The target was a MarR family winged helix-turn-helix transcriptional regulator from Nocardia, possibly one domain of the protein: MAEMRQLFDDLVRSQIGLWNLADARLREQLGTSAGVYDTLRAIAATDPARVHDLADRLLVTVGGMSKAVDRLEAQGLCVRRANPGDRRSSIIELTPAGKELLAQANTVLDRAFADAVGAVLSPAEAAELQRSLAKLRSVAVSTPASARR

The starting design was a 94-residue minibinder: SIPALVRSLRAFLERRKAAVPASDPEIKALYQEAIDYLDASGGDPAKILKILWQARFVVNLDFEASDDDEEGYASSMQTLDDFYDALLDEIAKQ

The two are predicted to dock like this:
Amino acid sequence: MAEMRQLFDDLVRSQIGLWNLADARLREQLGTSAGVYDTLRAIAATDPARVHDLADRLLVTVGGMSKAVDRLEAQGLCVRRANPGDRRSSIIELTPAGKELLAQANTVLDRAFADAVGAVLSPAEAAELQRSLAKLRSVAVSTPASARR
Amino acid sequence: SIPALVRSLRAFLERRKAAVPASDPEIKALYQEAIDYLDASGGDPAKILKILWQARFVVNLDFEASDDDEEGYASSMQTLDDFYDALLDEIAKQ
């Protein structure tokens, strides 16, 4: 039982550390941020990409996500398109500039994470961790997002 | 203690909200949303973790939308990291 509480503690601290690493490297090398990266990646991974779908994916509020999308649109990184299936919502799409920034950010972070994780985990250990985390994500999906711990 | 953490986090969010220029009421509203969730949390650690994640997202938006204030950003993010540490320490105490 104590081991599972320590596991939870370790997961939270590790996530914070990796997010901060990502944020620092993106700011240093690309003049962007982990928050921008997360939003660009979510748009690219969500079909259709509506604000509430993105908010659910990133575990942030709809208001927060809407503001993030507005900022990306003002920067020319995404656009809002008419939604033929729901005239009261928009579909969010990356522009060519948004796709390029996402690709550059992926390259920066691939190197940063390979260096940081590779310093302490073998490739086999990293693969096993990924599989274990995938199982843990299935537990979290069975809990409503608003009630997530 | 969890109540002390909640009071300190609330004060931090209020200070961030107050620092947002009047020209950006949307960011002020996002800080207020986080405060409202915190007030409704009842001290539940799972809800506070979610609020801390939301707060990081809002702080990131706040400083991306305004002047290059690296010191203010770094200080705010460190404060949030300190709240994560404090919450995890409280959880470990059961």

The site was mostly helical. One target helix presented F8, V12, I16 and W19 alongside the polar R13, N20, D23 and R27. Nearby, a loop carrying L59, V60 and T61 led into a helix bearing G63, G64, K67, A68 and R71. All structures and binding effects described here were computed, and none was measured. Each trial was made on the best design so far, called the template.

Trial 1 made D85E in the binder's helix 4, where the aspartate formed a salt bridge with target R13. Applied to the template, the mutation was predicted to be binding-neutral. Glutamate kept the bridge, the flexible arginine presumably accommodating the extra methylene. The starting design remained the template.

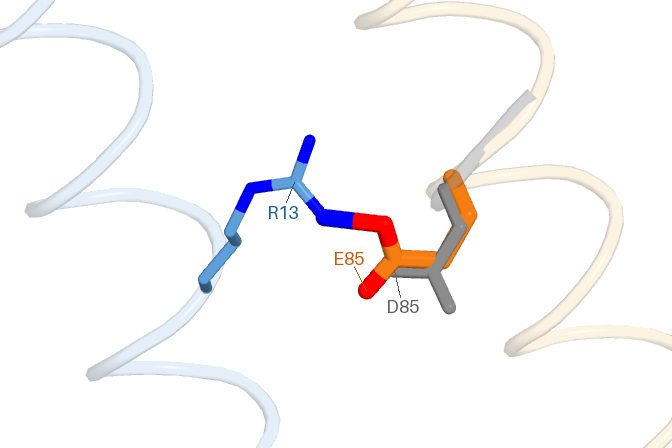
D85E beside target R13, with the old side chain gray, the new one orange and target residues blue, as in all the close-ups. Here and below, any dashes link polar atoms that lie close in one sampled model; a bond that most other predictions lack is treated as absent in the text.

Trial 2 made F57P in helix 3, replacing a ring that lay against target V60, G64, M65 and A68. The predicted result was a large loss of binding, and the mutation was dropped. The variant could not be placed reliably on the target. Proline removes the aromatic surface and a backbone NH, so it probably both emptied the pocket and distorted the helix.

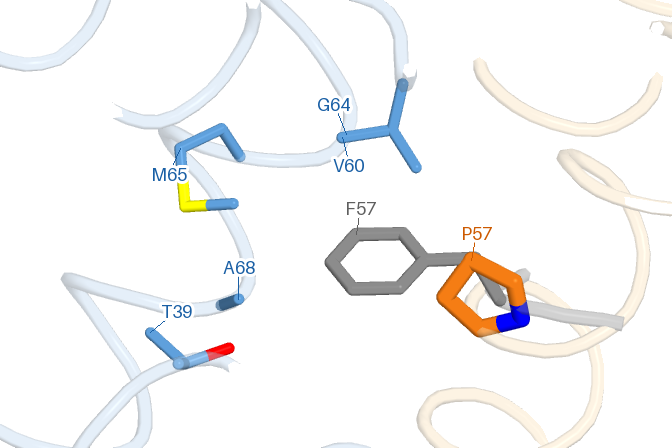
F57P, laid onto the earlier design's pose, with target T39, V60, G64, M65 and A68.

Trial 3 combined F57Y, at that same pocket, with Y84F in helix 4, where tyrosine covered target V12 and I16. The variant was predicted to bind far less strongly than the template and was set aside. F84 kept those contacts, whereas Y57 left G64 and M65 and hydrogen-bonded to target T39. The binder's D24 and E26 also lost their salt bridges to K67. The new hydroxyl may have shifted the pose, though neither mutation was tested alone.

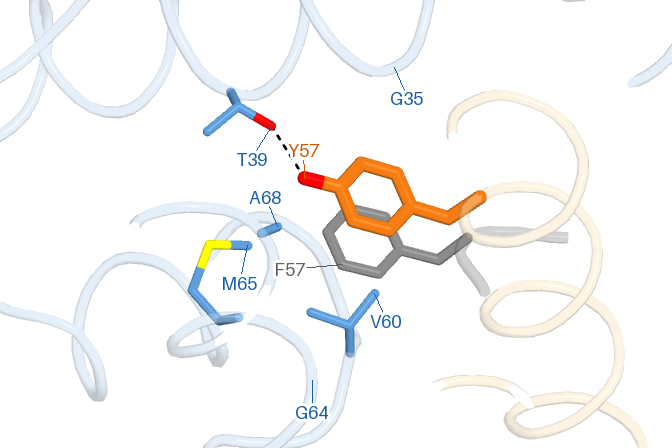
F57Y among target G35, T39, V60, G64, M65 and A68.

Trial 4 brought together E33D, Y73Q and A92D. In helix 2, E33 hydrogen-bonded to and lay against target T61; in helix 4, Y73 bonded to D23 and rested on R27, while A92 grazed R5. Incorporating the three reduced predicted affinity sharply, and none was kept. D92 gained a salt bridge to R5, but Q73 lost the R27 packing. D33 bonded to T61 and the G64 backbone, and helix 2 lost contacts with K67. The new polar contacts apparently did not repay what was lost.

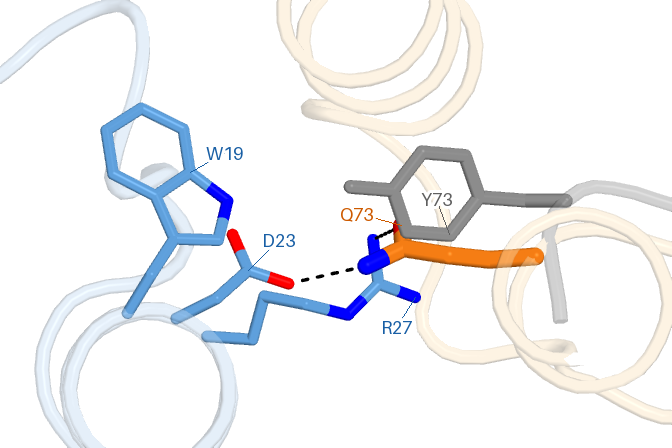
Y73Q near target W19, D23 and R27.

Trial 5 paired F57W, in the pocket by target V60, with E64I, at a loop glutamate that lay along target R71 and formed a salt bridge with it. The pair strongly disfavored binding in the model and was discarded. W57 kept the ring's contacts and added G35, while I64 moved to S33. The binder's L30 and L61 lost contacts too, so the larger ring may have wedged the surfaces apart, although the lost charge could also have mattered.

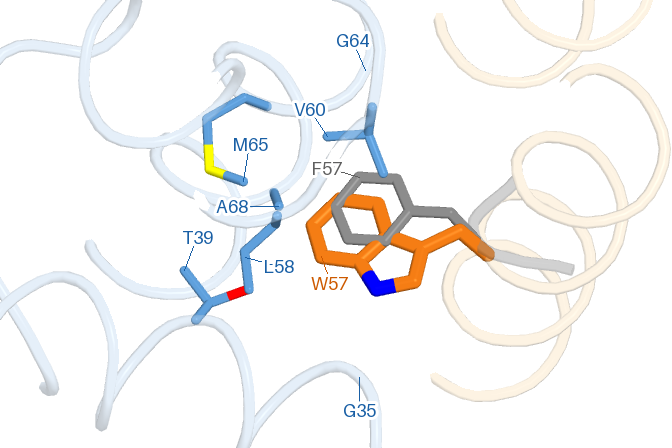
F57W with target G35, T39, L58, V60, G64, M65 and A68.

Trial 6 made Q54D, E64D and Y84V. Q54, in helix 3, hydrogen-bonded to the side chain and backbone of target T61; E64 paired with R71, and Y84 covered V12 and I16. The computed result was improved binding, and all three entered the template. D54 only brushed the target loop, D64 switched to R27 and S33, and V84 retained I16. The binder's W53 gained contact with Q15 and a hydrogen bond to the L59 backbone. Smaller side chains may have let helix 3 settle, but no single mutation could be credited.

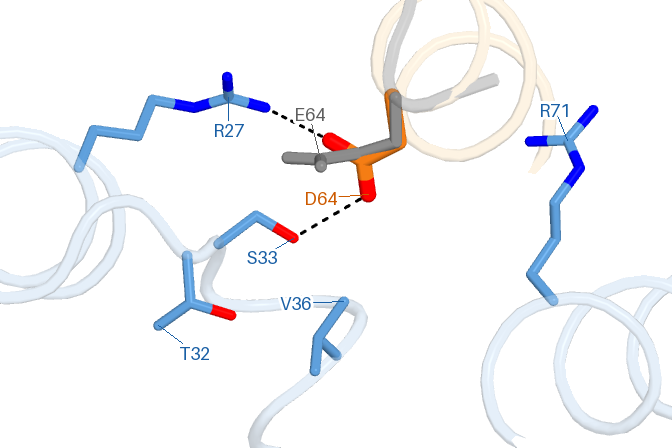
E64D with target R27, T32, S33, V36 and R71.

Trial 7 made A46F in helix 3, where alanine had no persistent contact, and A65V in the following loop, where alanine grazed target R71. The variant was expected to bind about as strongly as the template, which was retained. F46 reached target F8 and V65 met G31 and T32, while the binder's D64 swung to R71. Extra packing at the rim seemed to add little.

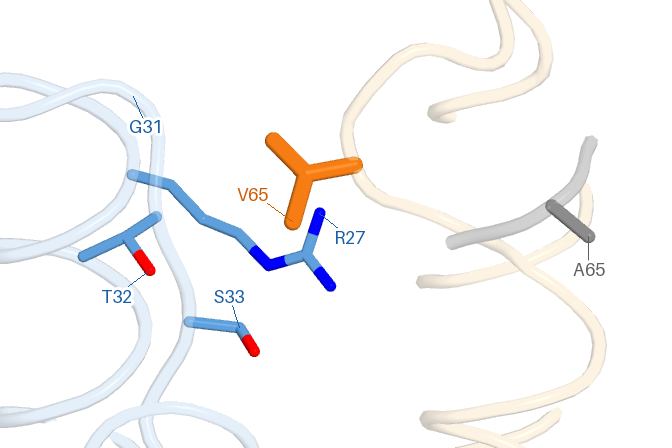
A65V, with the old binder laid onto the new pose, beside target R27, G31, T32 and S33.

Trial 8 combined L30F with D85E. L30, in helix 2, lay over target G63, G64 and K67, and D85 paired with R13. Incorporating both lowered predicted affinity, so the template stood. E85 kept its bridge, but F30 merely grazed T61, and the binder's E26 lost K67. Since D85E alone had been neutral, L30F was the likelier cause. Glycines leave a shallow surface for close helix packing, which a rigid ring may fit poorly.

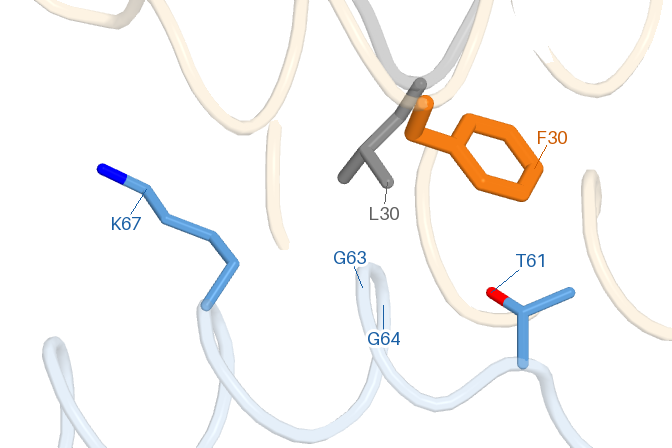
L30F beside target T61, G63, G64 and K67.

Trial 9 made Y37M in helix 2, where the tyrosine by then made only glancing contact with target T61. This mutation favored binding in the prediction and joined the template. Methionine settled against T61, and the binder's D54 gained a hydrogen bond to the T61 backbone, though W53 lost its bond to L59. A flexible, unbranched side chain probably followed the loop's surface better than the ring had.

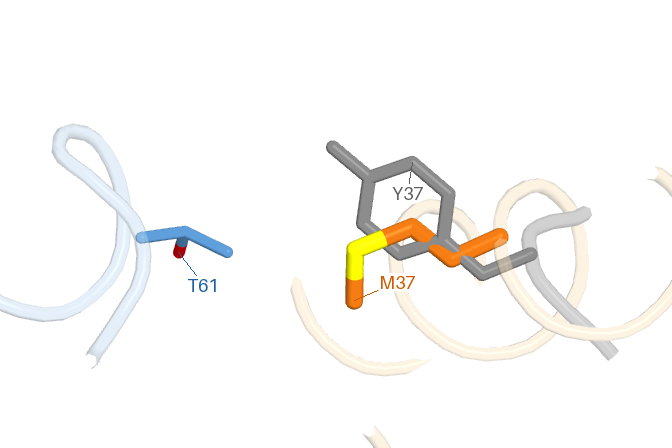
Y37M next to target T61.

Trial 10 made E33D, D54K and F63Y. E33 held the side chain of target T61, D54 bonded to its backbone, and the loop residue F63 skimmed R27. The modelled result was a severe loss of binding, and the set was rejected. D33 again reached the G64 backbone, K54 moved to L59 and V60, and Y63 stayed peripheral. The binder's D24, E26 and I27 all lost contacts with K67. Helix 2 had similarly loosened with E33D before, though reversing the charge at 54 was also a plausible cause.

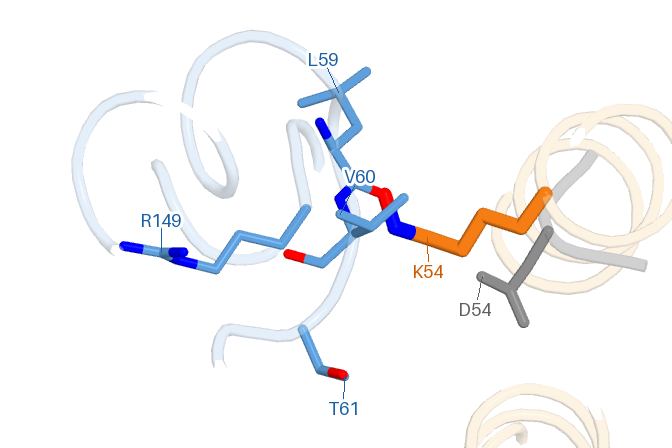
D54K with target L59, V60, T61 and R149.

Trial 11 made D64E, restoring the original loop residue where aspartate now only brushed target R27 and R71. The variant was computed to bind about as well as the template and was not adopted. E64 regained the R71 salt bridge, while the binder's N60 lost contact with W19. Either acid seemed acceptable, suggesting that the gain in trial 6 owed more to the other mutations.

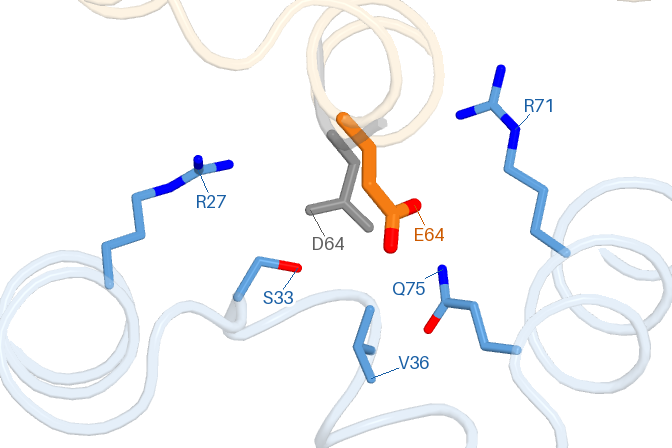
D64E among target R27, S33, V36, R71 and Q75.

Trial 12 made D54A, removing the carboxylate that bonded to the backbone of target T61. Predicted affinity fell, and aspartate was kept. Alanine scarcely reached T61, and the binder's W53 lost its hydrogen bond to the L58 backbone. An acceptor at 54 probably helped hold helix 3 against the target loop.

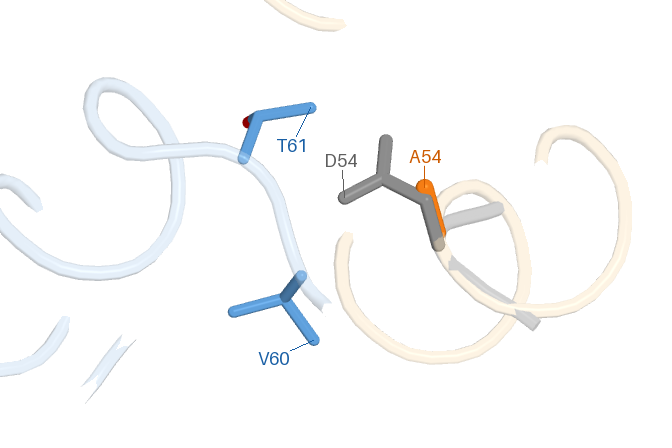
D54A beside target V60 and T61.

Trial 13 combined R56I in helix 3 with D81E in helix 4. Both original residues hydrogen-bonded to target N20, and R56 also lay against I16. The pair was predicted to disfavor binding and was left out. I56 packed against W19 and E81 only grazed N20. Leaving that amide without its binder partners probably cost more than the new packing returned.

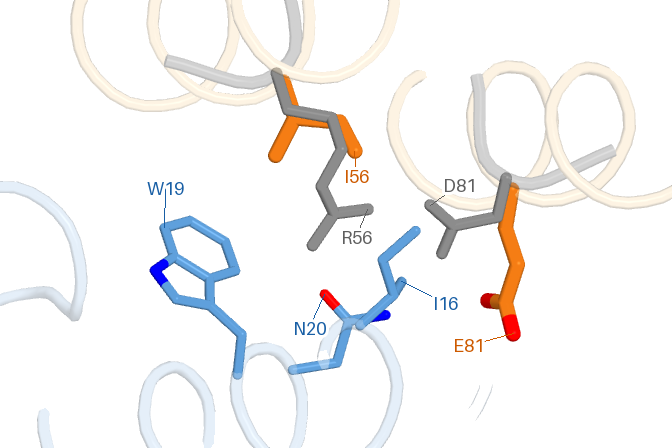
R56I and D81E with target I16, W19 and N20.

Trial 14 made N60R, M77H and D81N. N60, in helix 3, touched target W19 and bonded to S33 and the G35 backbone; M77, in helix 4, rested on W19, and D81 bonded to N20. The expected result was much weaker binding, so the template was unchanged. R60 came close to the like-charged target R27, H77 turned from W19 to N20, and N81 barely reached N20. Charge repulsion and uncovering the tryptophan could both have contributed.

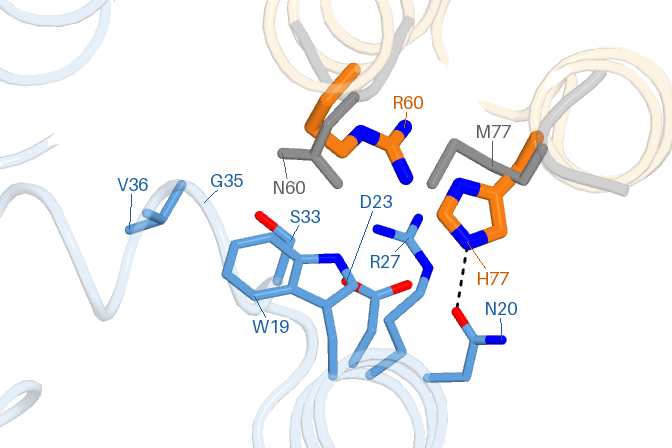
N60R and M77H with target W19, N20, D23, R27, S33, G35 and V36.

Trial 15 paired I27Q with K50Y. I27, in helix 2, lay against target K67, while K50, in helix 3, had no lasting contact. The variant was predicted to bind more strongly and became the template. Q27 hydrogen-bonded to K67, and Y50 packed against L59 and bonded to its backbone. The binder's W53 and N60 gained bonds to L59 and R71 respectively, though D24 and E26 lost salt bridges. Tyrosine plausibly suited a loop offering both a nonpolar side chain and exposed backbone, but the credit could not be divided.

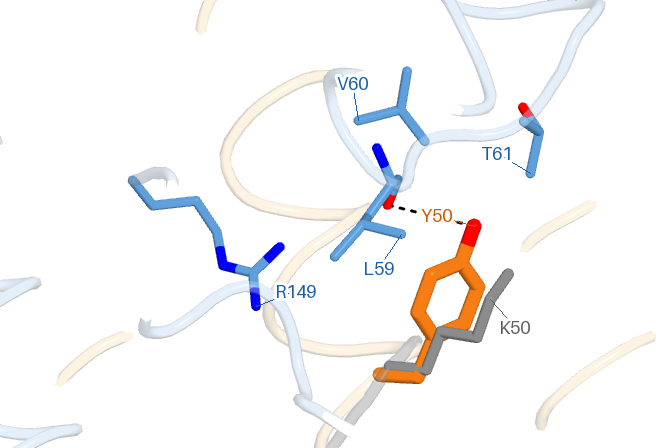
K50Y with target L59, V60, T61 and R149.

Trial 16 made D24N, L30Q and E33D. D24, in the loop before helix 2, paired with target K67, L30 covered G63, G64 and K67, and E33 held T61. Incorporating them cut predicted affinity steeply, and none was carried forward. N24 and D33 made no stable contact, while Q30 bonded to the glycine backbones and left K67. Charge, nonpolar cover and reach were reduced together, probably undermining this whole edge of the interface.

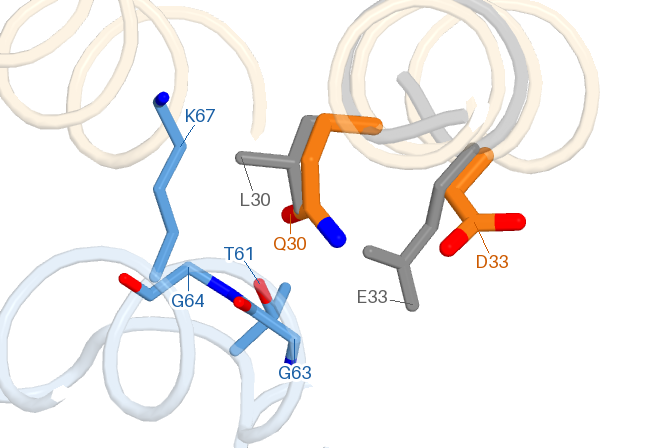
L30Q and E33D beside target T61, G63, G64 and K67.

Trial 17 made Q27T, Y50K and D85L. Q27 bonded to target K67, Y50 engaged L59, and D85 paired with R13. The combination disfavored binding in the model and was dropped. T27 kept its bond, but K50 only grazed target P144, and L85 lay against R13 without balancing its charge. The result was consistent with a role for Y50, although the lost salt bridge could equally explain it.

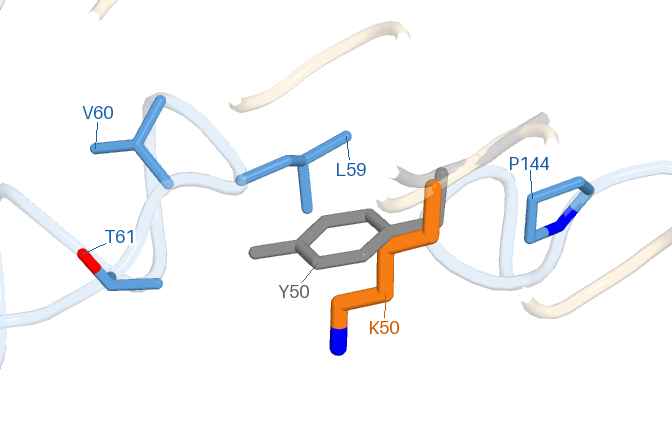
Y50K with target L59, V60, T61 and P144.

Trial 18 combined F57Y with L61K, both in helix 3. F57 filled the pocket at target V60, G64, M65 and A68, and L61 lay against G64, K67 and A68. The predicted result was a large loss of binding, and the template was kept. Y57 again left G64 and M65, this time bonding to target W19 and D38. K61 retained the packing but brought a positive charge near K67 and R71. Either change could have been responsible.

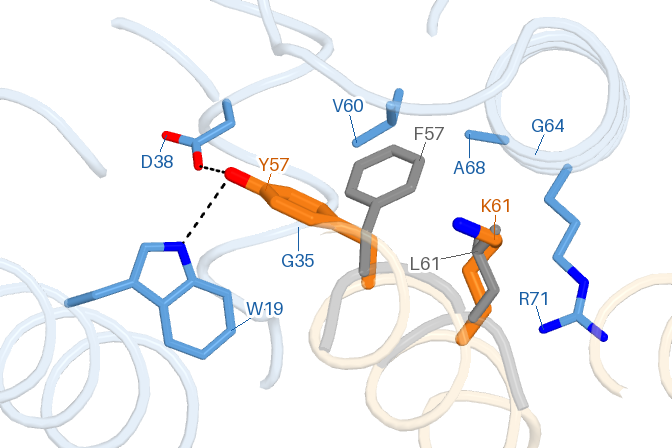
F57Y and L61K with target W19, G35, D38, V60, G64, A68 and R71.

The best design came from trial 15 and carried I27Q, Y37M, K50Y, Q54D, E64D and Y84V. It was predicted to bind far better than the start, with a confidently modelled interface: SIPALVRSLRAFLERRKAAVPASDPEQKALYQEAIDMLDASGGDPAKILYILWDARFVVNLDFDASDDDEEGYASSMQTLDDFVDALLDEIAKQ

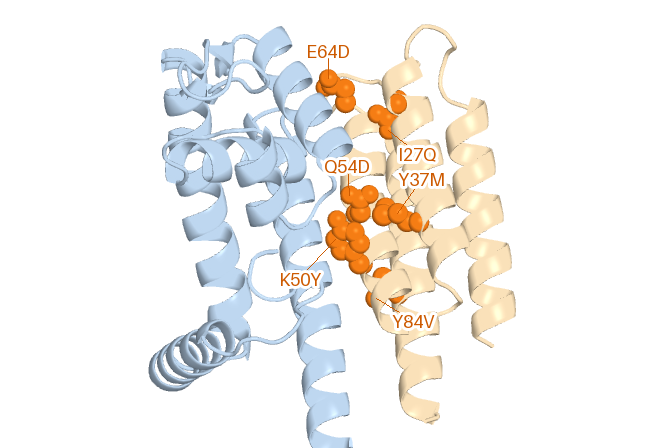
The final complex, with the target pale blue, the binder pale orange and side chains that differ from the start as orange spheres.

The predictions favored a nonpolar core, with binder F57 against target V60, G64, M65 and A68, flanked by leucines at 30 and 61. Along the target's L58–T61 loop, they favored side chains that pack or hydrogen-bond to the backbone: flexible M37, aromatic Y50 and W53, and an acceptor at 54, with glutamate at 33 holding T61. Elsewhere the preferred design covered target W19 with M77, I16 with V84, and F8 and V12 with L88, and gave N20 polar partners in R56 and D81. Acidic or neutral polar groups suited the target's K67, R71 and R13, and either acid served at binder positions 64 and 85.

The predictions argued against proline at 57 and alanine at 54. Less certainly, since these came only in combinations, they disfavored tyrosine or tryptophan at 57, phenylalanine or glutamine at 30, aspartate at 33, and positive charge at 54, 60 or 61.